# Designing a minibinder against a NifB/NifX family protein

The target was a NifB/NifX family molybdenum-iron cluster-binding protein from Pleomorphochaeta sp., or possibly one domain of it.

Target sequence: MKIGIALMEKNIEKDINQTFARAPYFAIYNSDNKEVVYFNNAAKDVSGGAGVKAAQFFVDNNVDAIIAYRLGENAVQVLTKSNIKLFAPREELTAINNINLLIDNELNTLVDIHSGYHHG

Starting binder sequence: SLTLLELYEMIDEKDKDKAYKELKRLAREALEKNDEESYEKLYKSKDEWIEILYKKYKGLTYEQVKAVVEDFLEEAYMDVEYEIAEYNKNN

The predicted pose of the binder on its target:
Amino acid sequence: MKIGIALMEKNIEKDINQTFARAPYFAIYNSDNKEVVYFNNAAKDVSGGAGVKAAQFFVDNNVDAIIAYRLGENAVQVLTKSNIKLFAPREELTAINNINLLIDNELNTLVDIHSGYHHG
Amino acid sequence: SLTLLELYEMIDEKDKDKAYKELKRLAREALEKNDEESYEKLYKSKDEWIEILYKKYKGLTYEQVKAVVEDFLEEAYMDVEYEIAEYNKNN
């Protein structure tokens, strides 16, 4: 199972980043071989579309699940269309500890989906 | 039908930069002041940007332009919420 996360540093012993699309780094952990690959987020500084670009990056890398604090509505649509499962991290735990909880089916589904604005 | 990512690629970077920067500035004002007037300015600017880009990009439908501009607002709002939360945590 391939698990995607956003990070401030290239180190899964650190916390999952509070932002998804503006994080400087991504990681993909493969539970089958226990290997991690780190990536620079090319979209972190774009003027608009960062969320959908970050989502598409994980789609293109064939991830099965993402652990994130919050996602925008359009990013969620990209991910769920590709059958990527979305989970909420436990705030007190590092990225690797959250990954291990996901593997053990102990993380909750992500429910904090930001709609972006108030409707008039 | 075009995806939102494909729509972003069809709009000039200078136009995206202007729209995003203005929506972000107004989103920050609205979140900081938290009053009806500042939110009205934000939503009015969103609607004005829909009209500006719709007039400029003849190959796009109104709904396609609206989808892009509403995503600009969503991202700007989320970015500002995070920046305000980080500032308050450190001060």
């Amino acid at each position: 199972m391939k698990i995607g996360i956003a990070l401030m540093e290239k180190n899964i012993e650190k916390d999952i980043n509070q932002t998804f699309a503006r994080a400087p780094y991504f990681a993909i952990y493969n539970s089958d071989n226990k290997e991690v690959v780190y990536f620079n987020n090319a979209a972190k500084d774009v003027s608009g579309g960062a969320g959908v670009k970050a989502a598409q990056f994980f789609v293109d890398n064939n991830v099965d699940a993402i652990i994130a604090y919050r996602l925008g509505e359009n990013a969620v649509q990209v991910l769920t269309k590709s059958n990527i499962k979305l989970f909420a991290p436990r705030e007190e735990l590092t990225a690797i500890n959250n990954i291990n909880l996901l593997i053990d089916n102990e993380l909750n589904t992500l429910v904090d989906i930001h709609s972006g604005y108030h409707h008039g | 039908s075009l995806t939102l990512l494909e729509l972003y690629e069809m709009i000039d970077e200078k136009d995206k930069d202007k729209a995003y920067k203005e929506l972000k500035r107004l989103a920050r004002e609205a979140l900081e002041k938290n009053d009806e007037e500042s939110y009205e300015k934000l939503y009015k600017s969103k609607d004005e940007w829909i009209e500006i880009l719709y007039k400029k990009y003849k190959g796009l439908t109104y709904e396609q332009v609206k989808a892009v501009v509403e995503d600009f607002l969503e991202e700007a709002y989320m970015d500002v919420e995070y920046e305000i939360a980080e500032y308050n945590k450190n001060n």

All structures and changes in binding described here were computed, not measured.

## Round 1: E74D

The substitution E74D, in binder helix 4, left predicted affinity about unchanged. Glu74 had touched target Gly72 and hydrogen-bonded to the backbone of target Glu73, close to that residue's negative charge. The shorter Asp74 instead met the target loop from His114 to Gly116, hydrogen-bonding to both of those residues. One set of polar contacts apparently compensated for the other, and the starting design remained the template.

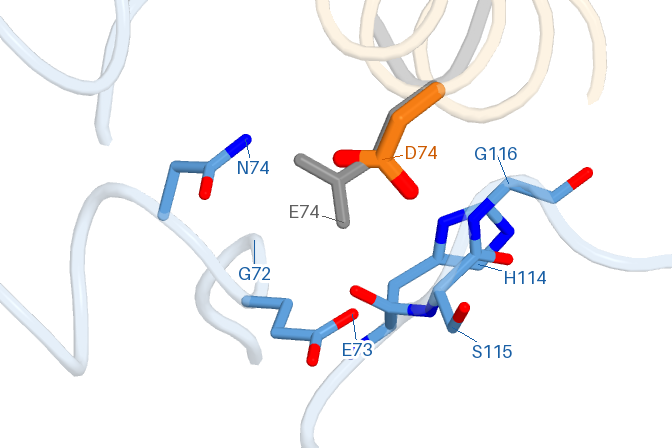
E74D near target Gly72, Glu73 and His114 to Gly116, with the old side chain gray, the new one orange and target residues blue. In every panel, a dashed line is a polar contact in that particular model; the description keeps to bonds found in a majority of the models.

## Round 2: L4A, Y8R, E74W

Together, L4A, Y8R and E74W gave a large predicted loss. In binder helix 1, Leu4 had rested against target Val52 and Asn74, while Tyr8 covered Gly48, Gly49 and Val52 and hydrogen-bonded to the Gly49 backbone. The variant could not be placed reliably on the target, so its contacts are unknown. Stripping nonpolar surface from helix 1 may have hurt, as may the bulky tryptophan.

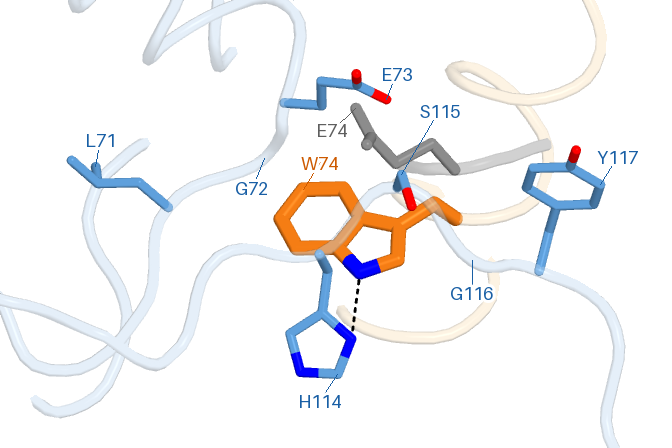
E74W beside target Leu71 to Glu73 and His114 to Tyr117.

## Round 3: L4A, L5E, E81N

The combination of L4A, L5E and E81N scored far below the template. Ala4 kept target Val52 but no longer reached Asn74. Leu5 had spanned target Val52, Lys53 and Gln56, whereas Glu5 touched only Gln56. In helix 4, Asn81 gave up the salt bridge to target Arg70. Binder Tyr8 also lost its backbone hydrogen bond, suggesting that helix 1 had loosened, although no single substitution can be blamed.

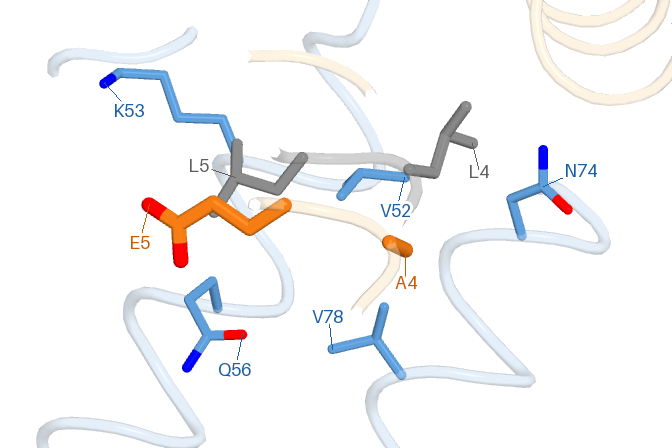
L5E and L4A with target Val52, Lys53, Gln56 and Asn74.

## Round 4: L4F

On its own, L4F was predicted to impair binding. Phe4 met the same target residues as leucine, Val52 and Asn74, so the contacts do not explain the loss. A rigid, flat ring may fit this spot less well than a branched aliphatic chain.

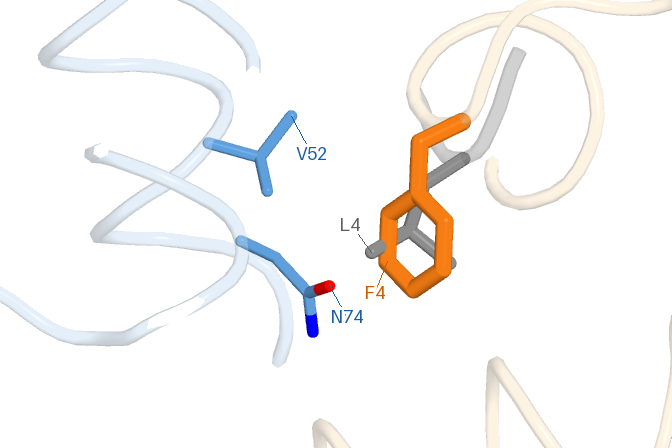
L4F next to target Val52 and Asn74.

## Round 5: E81Q

With E81Q, the design scored about level with the template, which was retained. The salt bridge from binder Glu81 to target Arg70 became a hydrogen bond from Gln81. A neutral polar group of the same reach thus seemed sufficient.

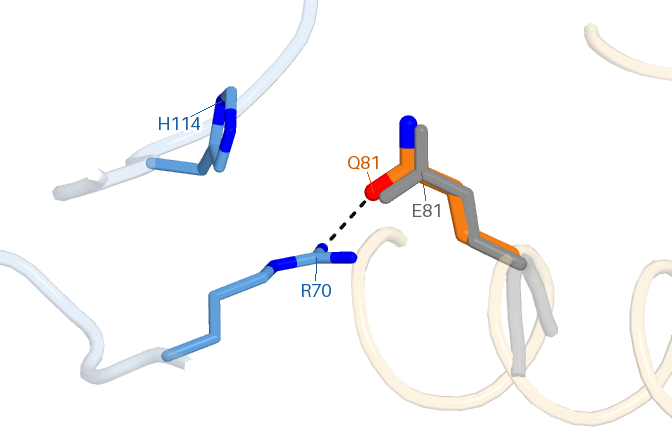
E81Q with target Arg70 and His114.

## Round 6: Y20F, E70K, Y77F

Predicted affinity rose with Y20F, E70K and Y77F, and this variant became the template. In helix 2, Phe20 stayed against target Ser47 and Gly48 but lacked the hydroxyl that had bonded to Arg22. In helix 4, Lys70 lay against target Tyr117 and hydrogen-bonded to it, where glutamate had only grazed it. Phe77 settled against target His114 and His118, whereas tyrosine had scarcely reached His114. Binder Met78 also gained target Leu71. Closer packing along helix 4 may have helped, but the credit cannot be divided.

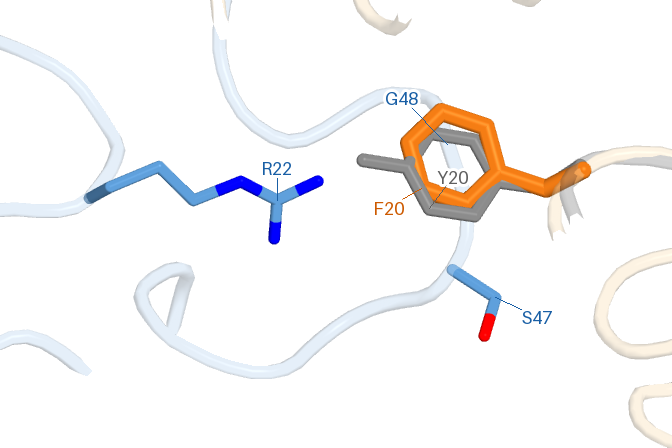
Y20F beside target Arg22, Ser47 and Gly48.

## Round 7: F72M

F72M, in helix 4, produced a predicted gain and was carried forward. Phe72 had pressed against target Gly48, while Met72 only brushed Ser47 and Gly48. Reduced contact does not itself explain an improvement. Perhaps the flexible methionine let neighboring binder side chains settle better around this glycine-rich loop.

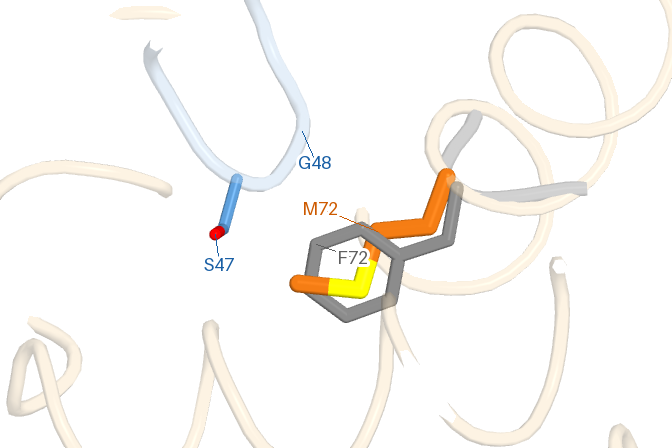
F72M near target Ser47 and Gly48.

## Round 8: Y39T, E74K, E75I

The set Y39T, E74K and E75I was strongly disfavored by the calculation, and no dependable binding arrangement emerged. In the template, Tyr39 of helix 3 touched target His118, and Glu74 lay between target Gly72 and the His114 loop. Binder Glu75 formed a salt bridge with target Arg22 and hydrogen-bonded to the backbone of Gly49, Ala50 and Gly51. Backbone NH groups are good partners for a carboxylate, and isoleucine can replace neither interaction. That is a plausible cause, though it was not isolated.

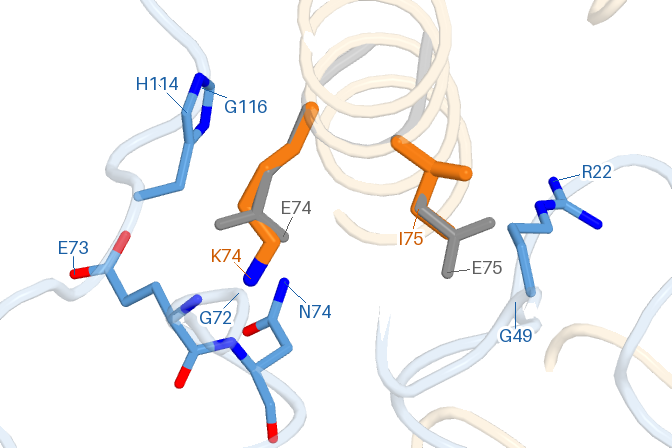
E74K and E75I, with the variant laid onto the template's pose, near target Arg22, Gly49, Gly72, Glu73 and His114.

## Round 9: L5Q, D17A, F20L

Predicted affinity fell with L5Q, D17A and F20L. Gln5 kept target Gln56 but lost Val52 and Lys53, as glutamate had in round 3. In helix 2, Ala17 could not make the aspartate's hydrogen bond to target Ser47, and Leu20 touched Ser47 but no longer Gly48. Each substitution thinned the interface, so any of them could have contributed.

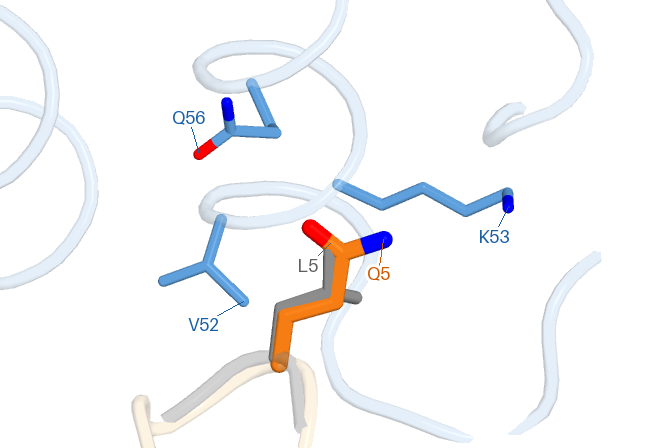
L5Q with target Val52, Lys53 and Gln56.

## Round 10: L5Y

The single substitution L5Y scored below the template. Tyr5 still reached target Val52, Lys53 and Gln56, but farther away binder Met78 lost target Leu71. The larger ring may have shifted the binder slightly. As at position 4, reaching the same partners did not make an aromatic residue equivalent to leucine.

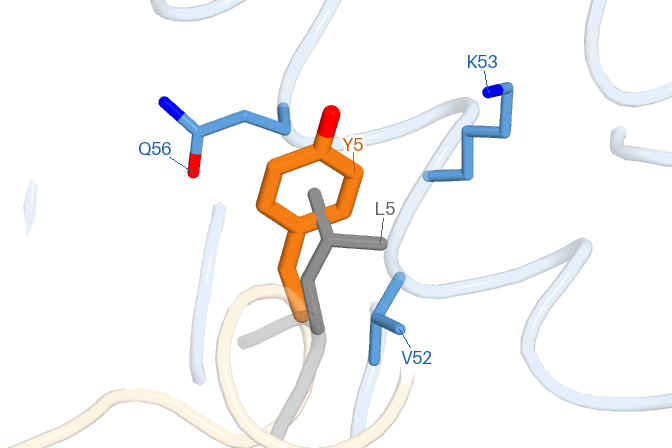
L5Y against target Val52, Lys53 and Gln56.

## Round 11: Y8L, L31I, E74Y

A large predicted loss followed Y8L, L31I and E74Y. Leu8 stayed by target Gly48 and Gly49 but lost Val52 and the backbone hydrogen bond. In helix 2, Ile31 dropped leucine's contact with target His118. Tyr74 spread across target Gly72, Glu73 and His114 to Gly116, bonding to the His114 backbone, while binder Met78 lost target Arg70 and Leu71. The new ring may have displaced its neighbor, or the removal of Tyr8 may have mattered more.

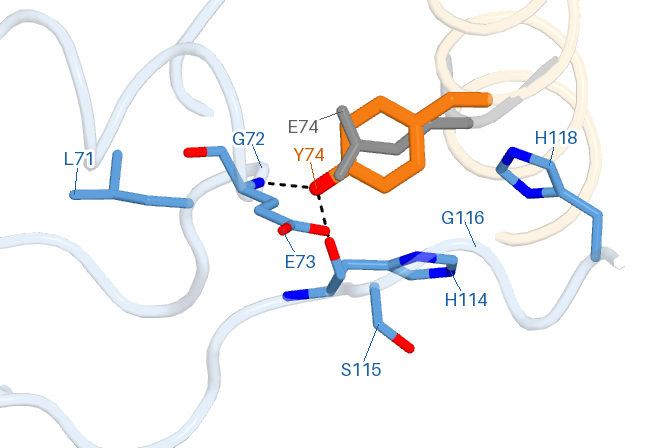
E74Y among target Leu71 to Glu73, His114 to Gly116 and His118.

## Round 12: Y43F, E74I, E75D

Y43F, E74I and E75D were together predicted to improve binding, and all three entered the template. In helix 3, Phe43 touched target His119, giving up the tyrosine's contact with Tyr117 and its bond to the His118 backbone. Ile74 nestled against target Glu73, His114 and Ser115 without bringing a negative charge near Glu73. Asp75 preserved the salt bridge to target Arg22 and the backbone bonds to Gly49 and Ala50, though not Gly51. Nonpolar packing beside a retained carboxylate may explain the gain. Charge relief alone is a weaker explanation, since Asp74 had also escaped Glu73 without benefit.

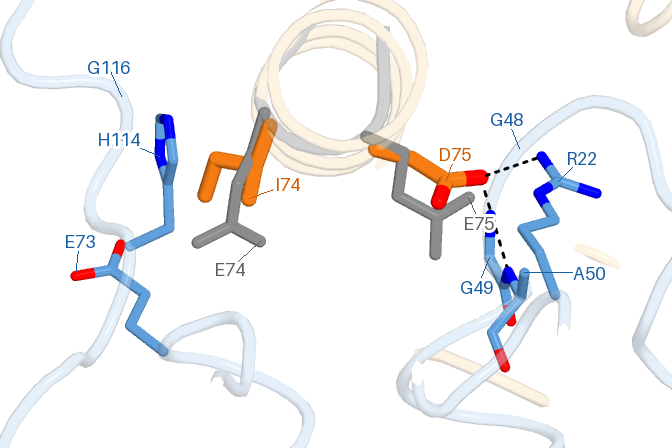
E75D and E74I with target Arg22, Gly48 to Ala50, Glu73, His114 and Gly116.

## Round 13: F77S

F77S made little difference to predicted affinity and was not adopted. Phe77 had leaned on target His114, whereas Ser77 touched Tyr117. The ring therefore seemed dispensable in this template, despite having arrived with the gain in round 6.

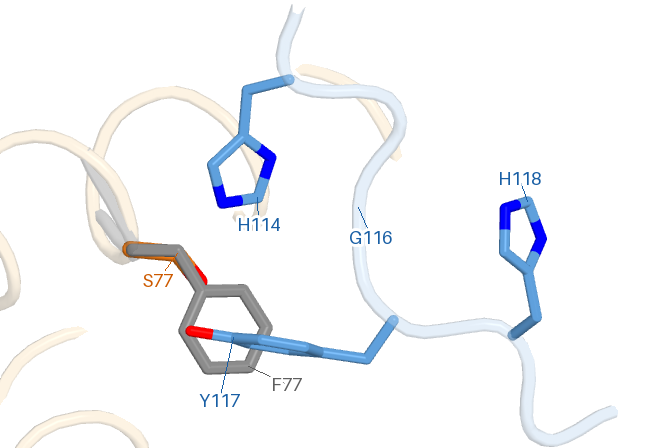
F77S near target His114 and Gly116 to His118.

## Round 14: F20A, I74M, M78F

The variant with F20A, I74M and M78F scored far below the template. Ala20 kept target Ser47 but lost Gly48. Met74 exchanged target Glu73 and His114 for Gly72, Asn74 and Gly116, and Phe78 retained methionine's partners, Arg70 to Gly72 and His114. Binder Asp71, Asp75 and Phe77 each lost packing against the target. Helix 4 may have been nudged out of place, although the missing ring at position 20 could also have been responsible.

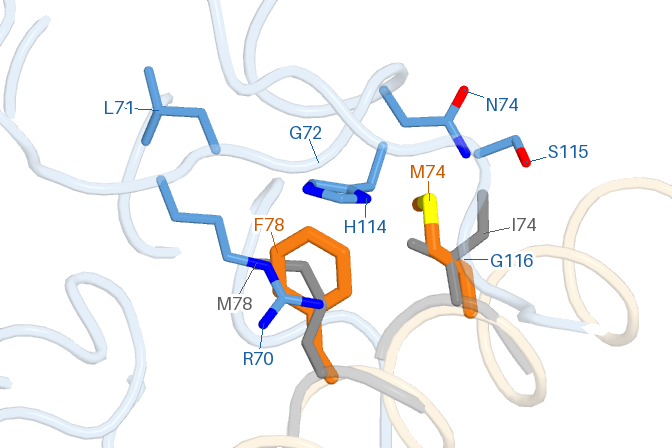
I74M and M78F with target Arg70 to Gly72, Asn74 and His114 to Gly116.

## Round 15: Y39F, F43H, K70D

The calculation was essentially indifferent to Y39F, F43H and K70D, so the template stood. Binder positions 39 and 70 had no stable target contact before or after, and His43 only skimmed target Tyr117 and His119, where Phe43 had rested on His119. These positions appeared peripheral. Binder Ile74 lost target His114 and Asp75 lost its salt bridge to target Arg22, suggesting that neither contact was indispensable.

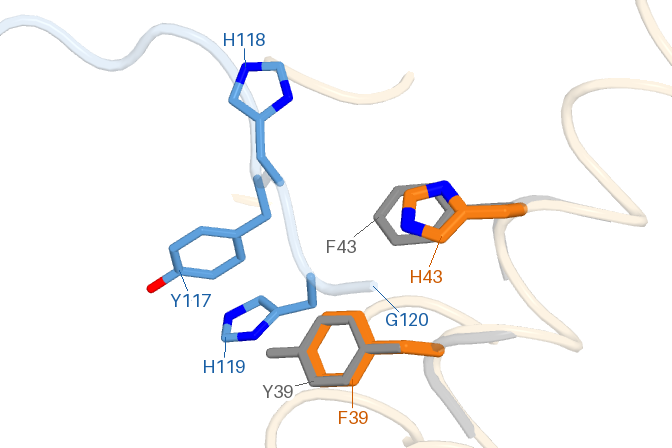
F43H and Y39F near target Tyr117 to Gly120.

## Round 16: Y8L, L31Q, D75V

Predicted affinity fell sharply with Y8L, L31Q and D75V, and the complex could not be modelled with confidence. Binder Leu31 had no lasting target contact in the template, so the other substitutions are likelier causes. Both removed hydrogen bonds to the target's glycine-rich loop: Tyr8 had bonded to the Gly49 backbone, and Asp75 to that of Gly49 and Ala50.

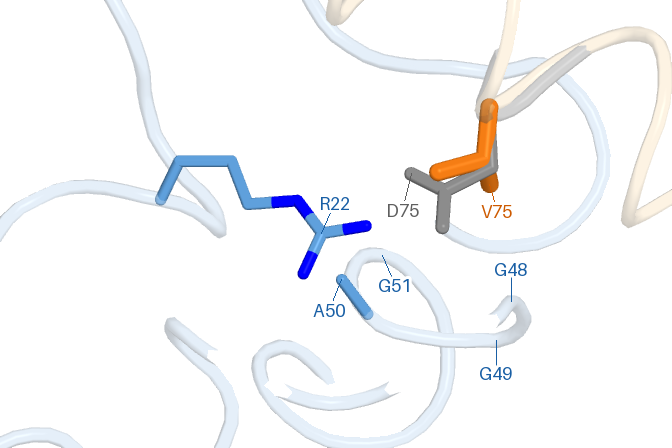
D75V, with the variant laid onto the template's pose, beside target Arg22 and Gly48 to Gly51.

## What the predictions favor

The best design was the template from round 12, carrying Y20F, Y43F, E70K, F72M, E74I, E75D and Y77F. Its interface was modelled with confidence, and its predicted binding was far better than that of the starting design.

Final binder sequence: SLTLLELYEMIDEKDKDKAFKELKRLAREALEKNDEESYEKLFKSKDEWIEILYKKYKGLTYEQVKAVVKDMLIDAFMDVEYEIAEYNKNN

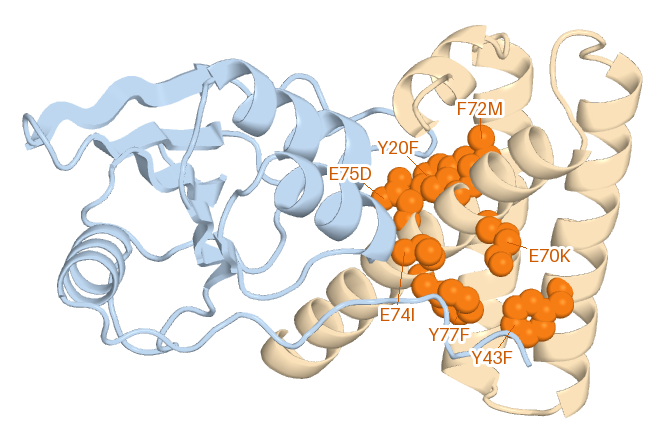
The final complex, with the target pale blue, the binder pale orange and side chains that differ from the start as orange spheres.

The predictions favor a binder that grips the backbone around target Gly48 to Ala50, using tyrosine at binder position 8 and a carboxylate at 75, near target Arg22. Every variant lacking either suffered a large predicted loss, though always alongside other substitutions. Binder Asp17 and Phe20 supported this grip at target Ser47 and Gly48, and methionine was preferred to phenylalanine at nearby binder position 72.

Around target Val52, the calculations favor leucine at binder positions 4 and 5. Along target Arg70 to Glu73 and His114, the best design used binder Ile74 and Met78, with position 81 offering Arg70 a polar partner that need not be charged. Binder positions 39, 43, 70 and 77 appeared tolerant.

The predictions argue most directly against aromatic rings at binder positions 4 and 5. With less certainty, they also disfavor alanine at 4, glutamate or glutamine at 5, smaller side chains at 20, rings at 74 or 78, and nonpolar residues at 75.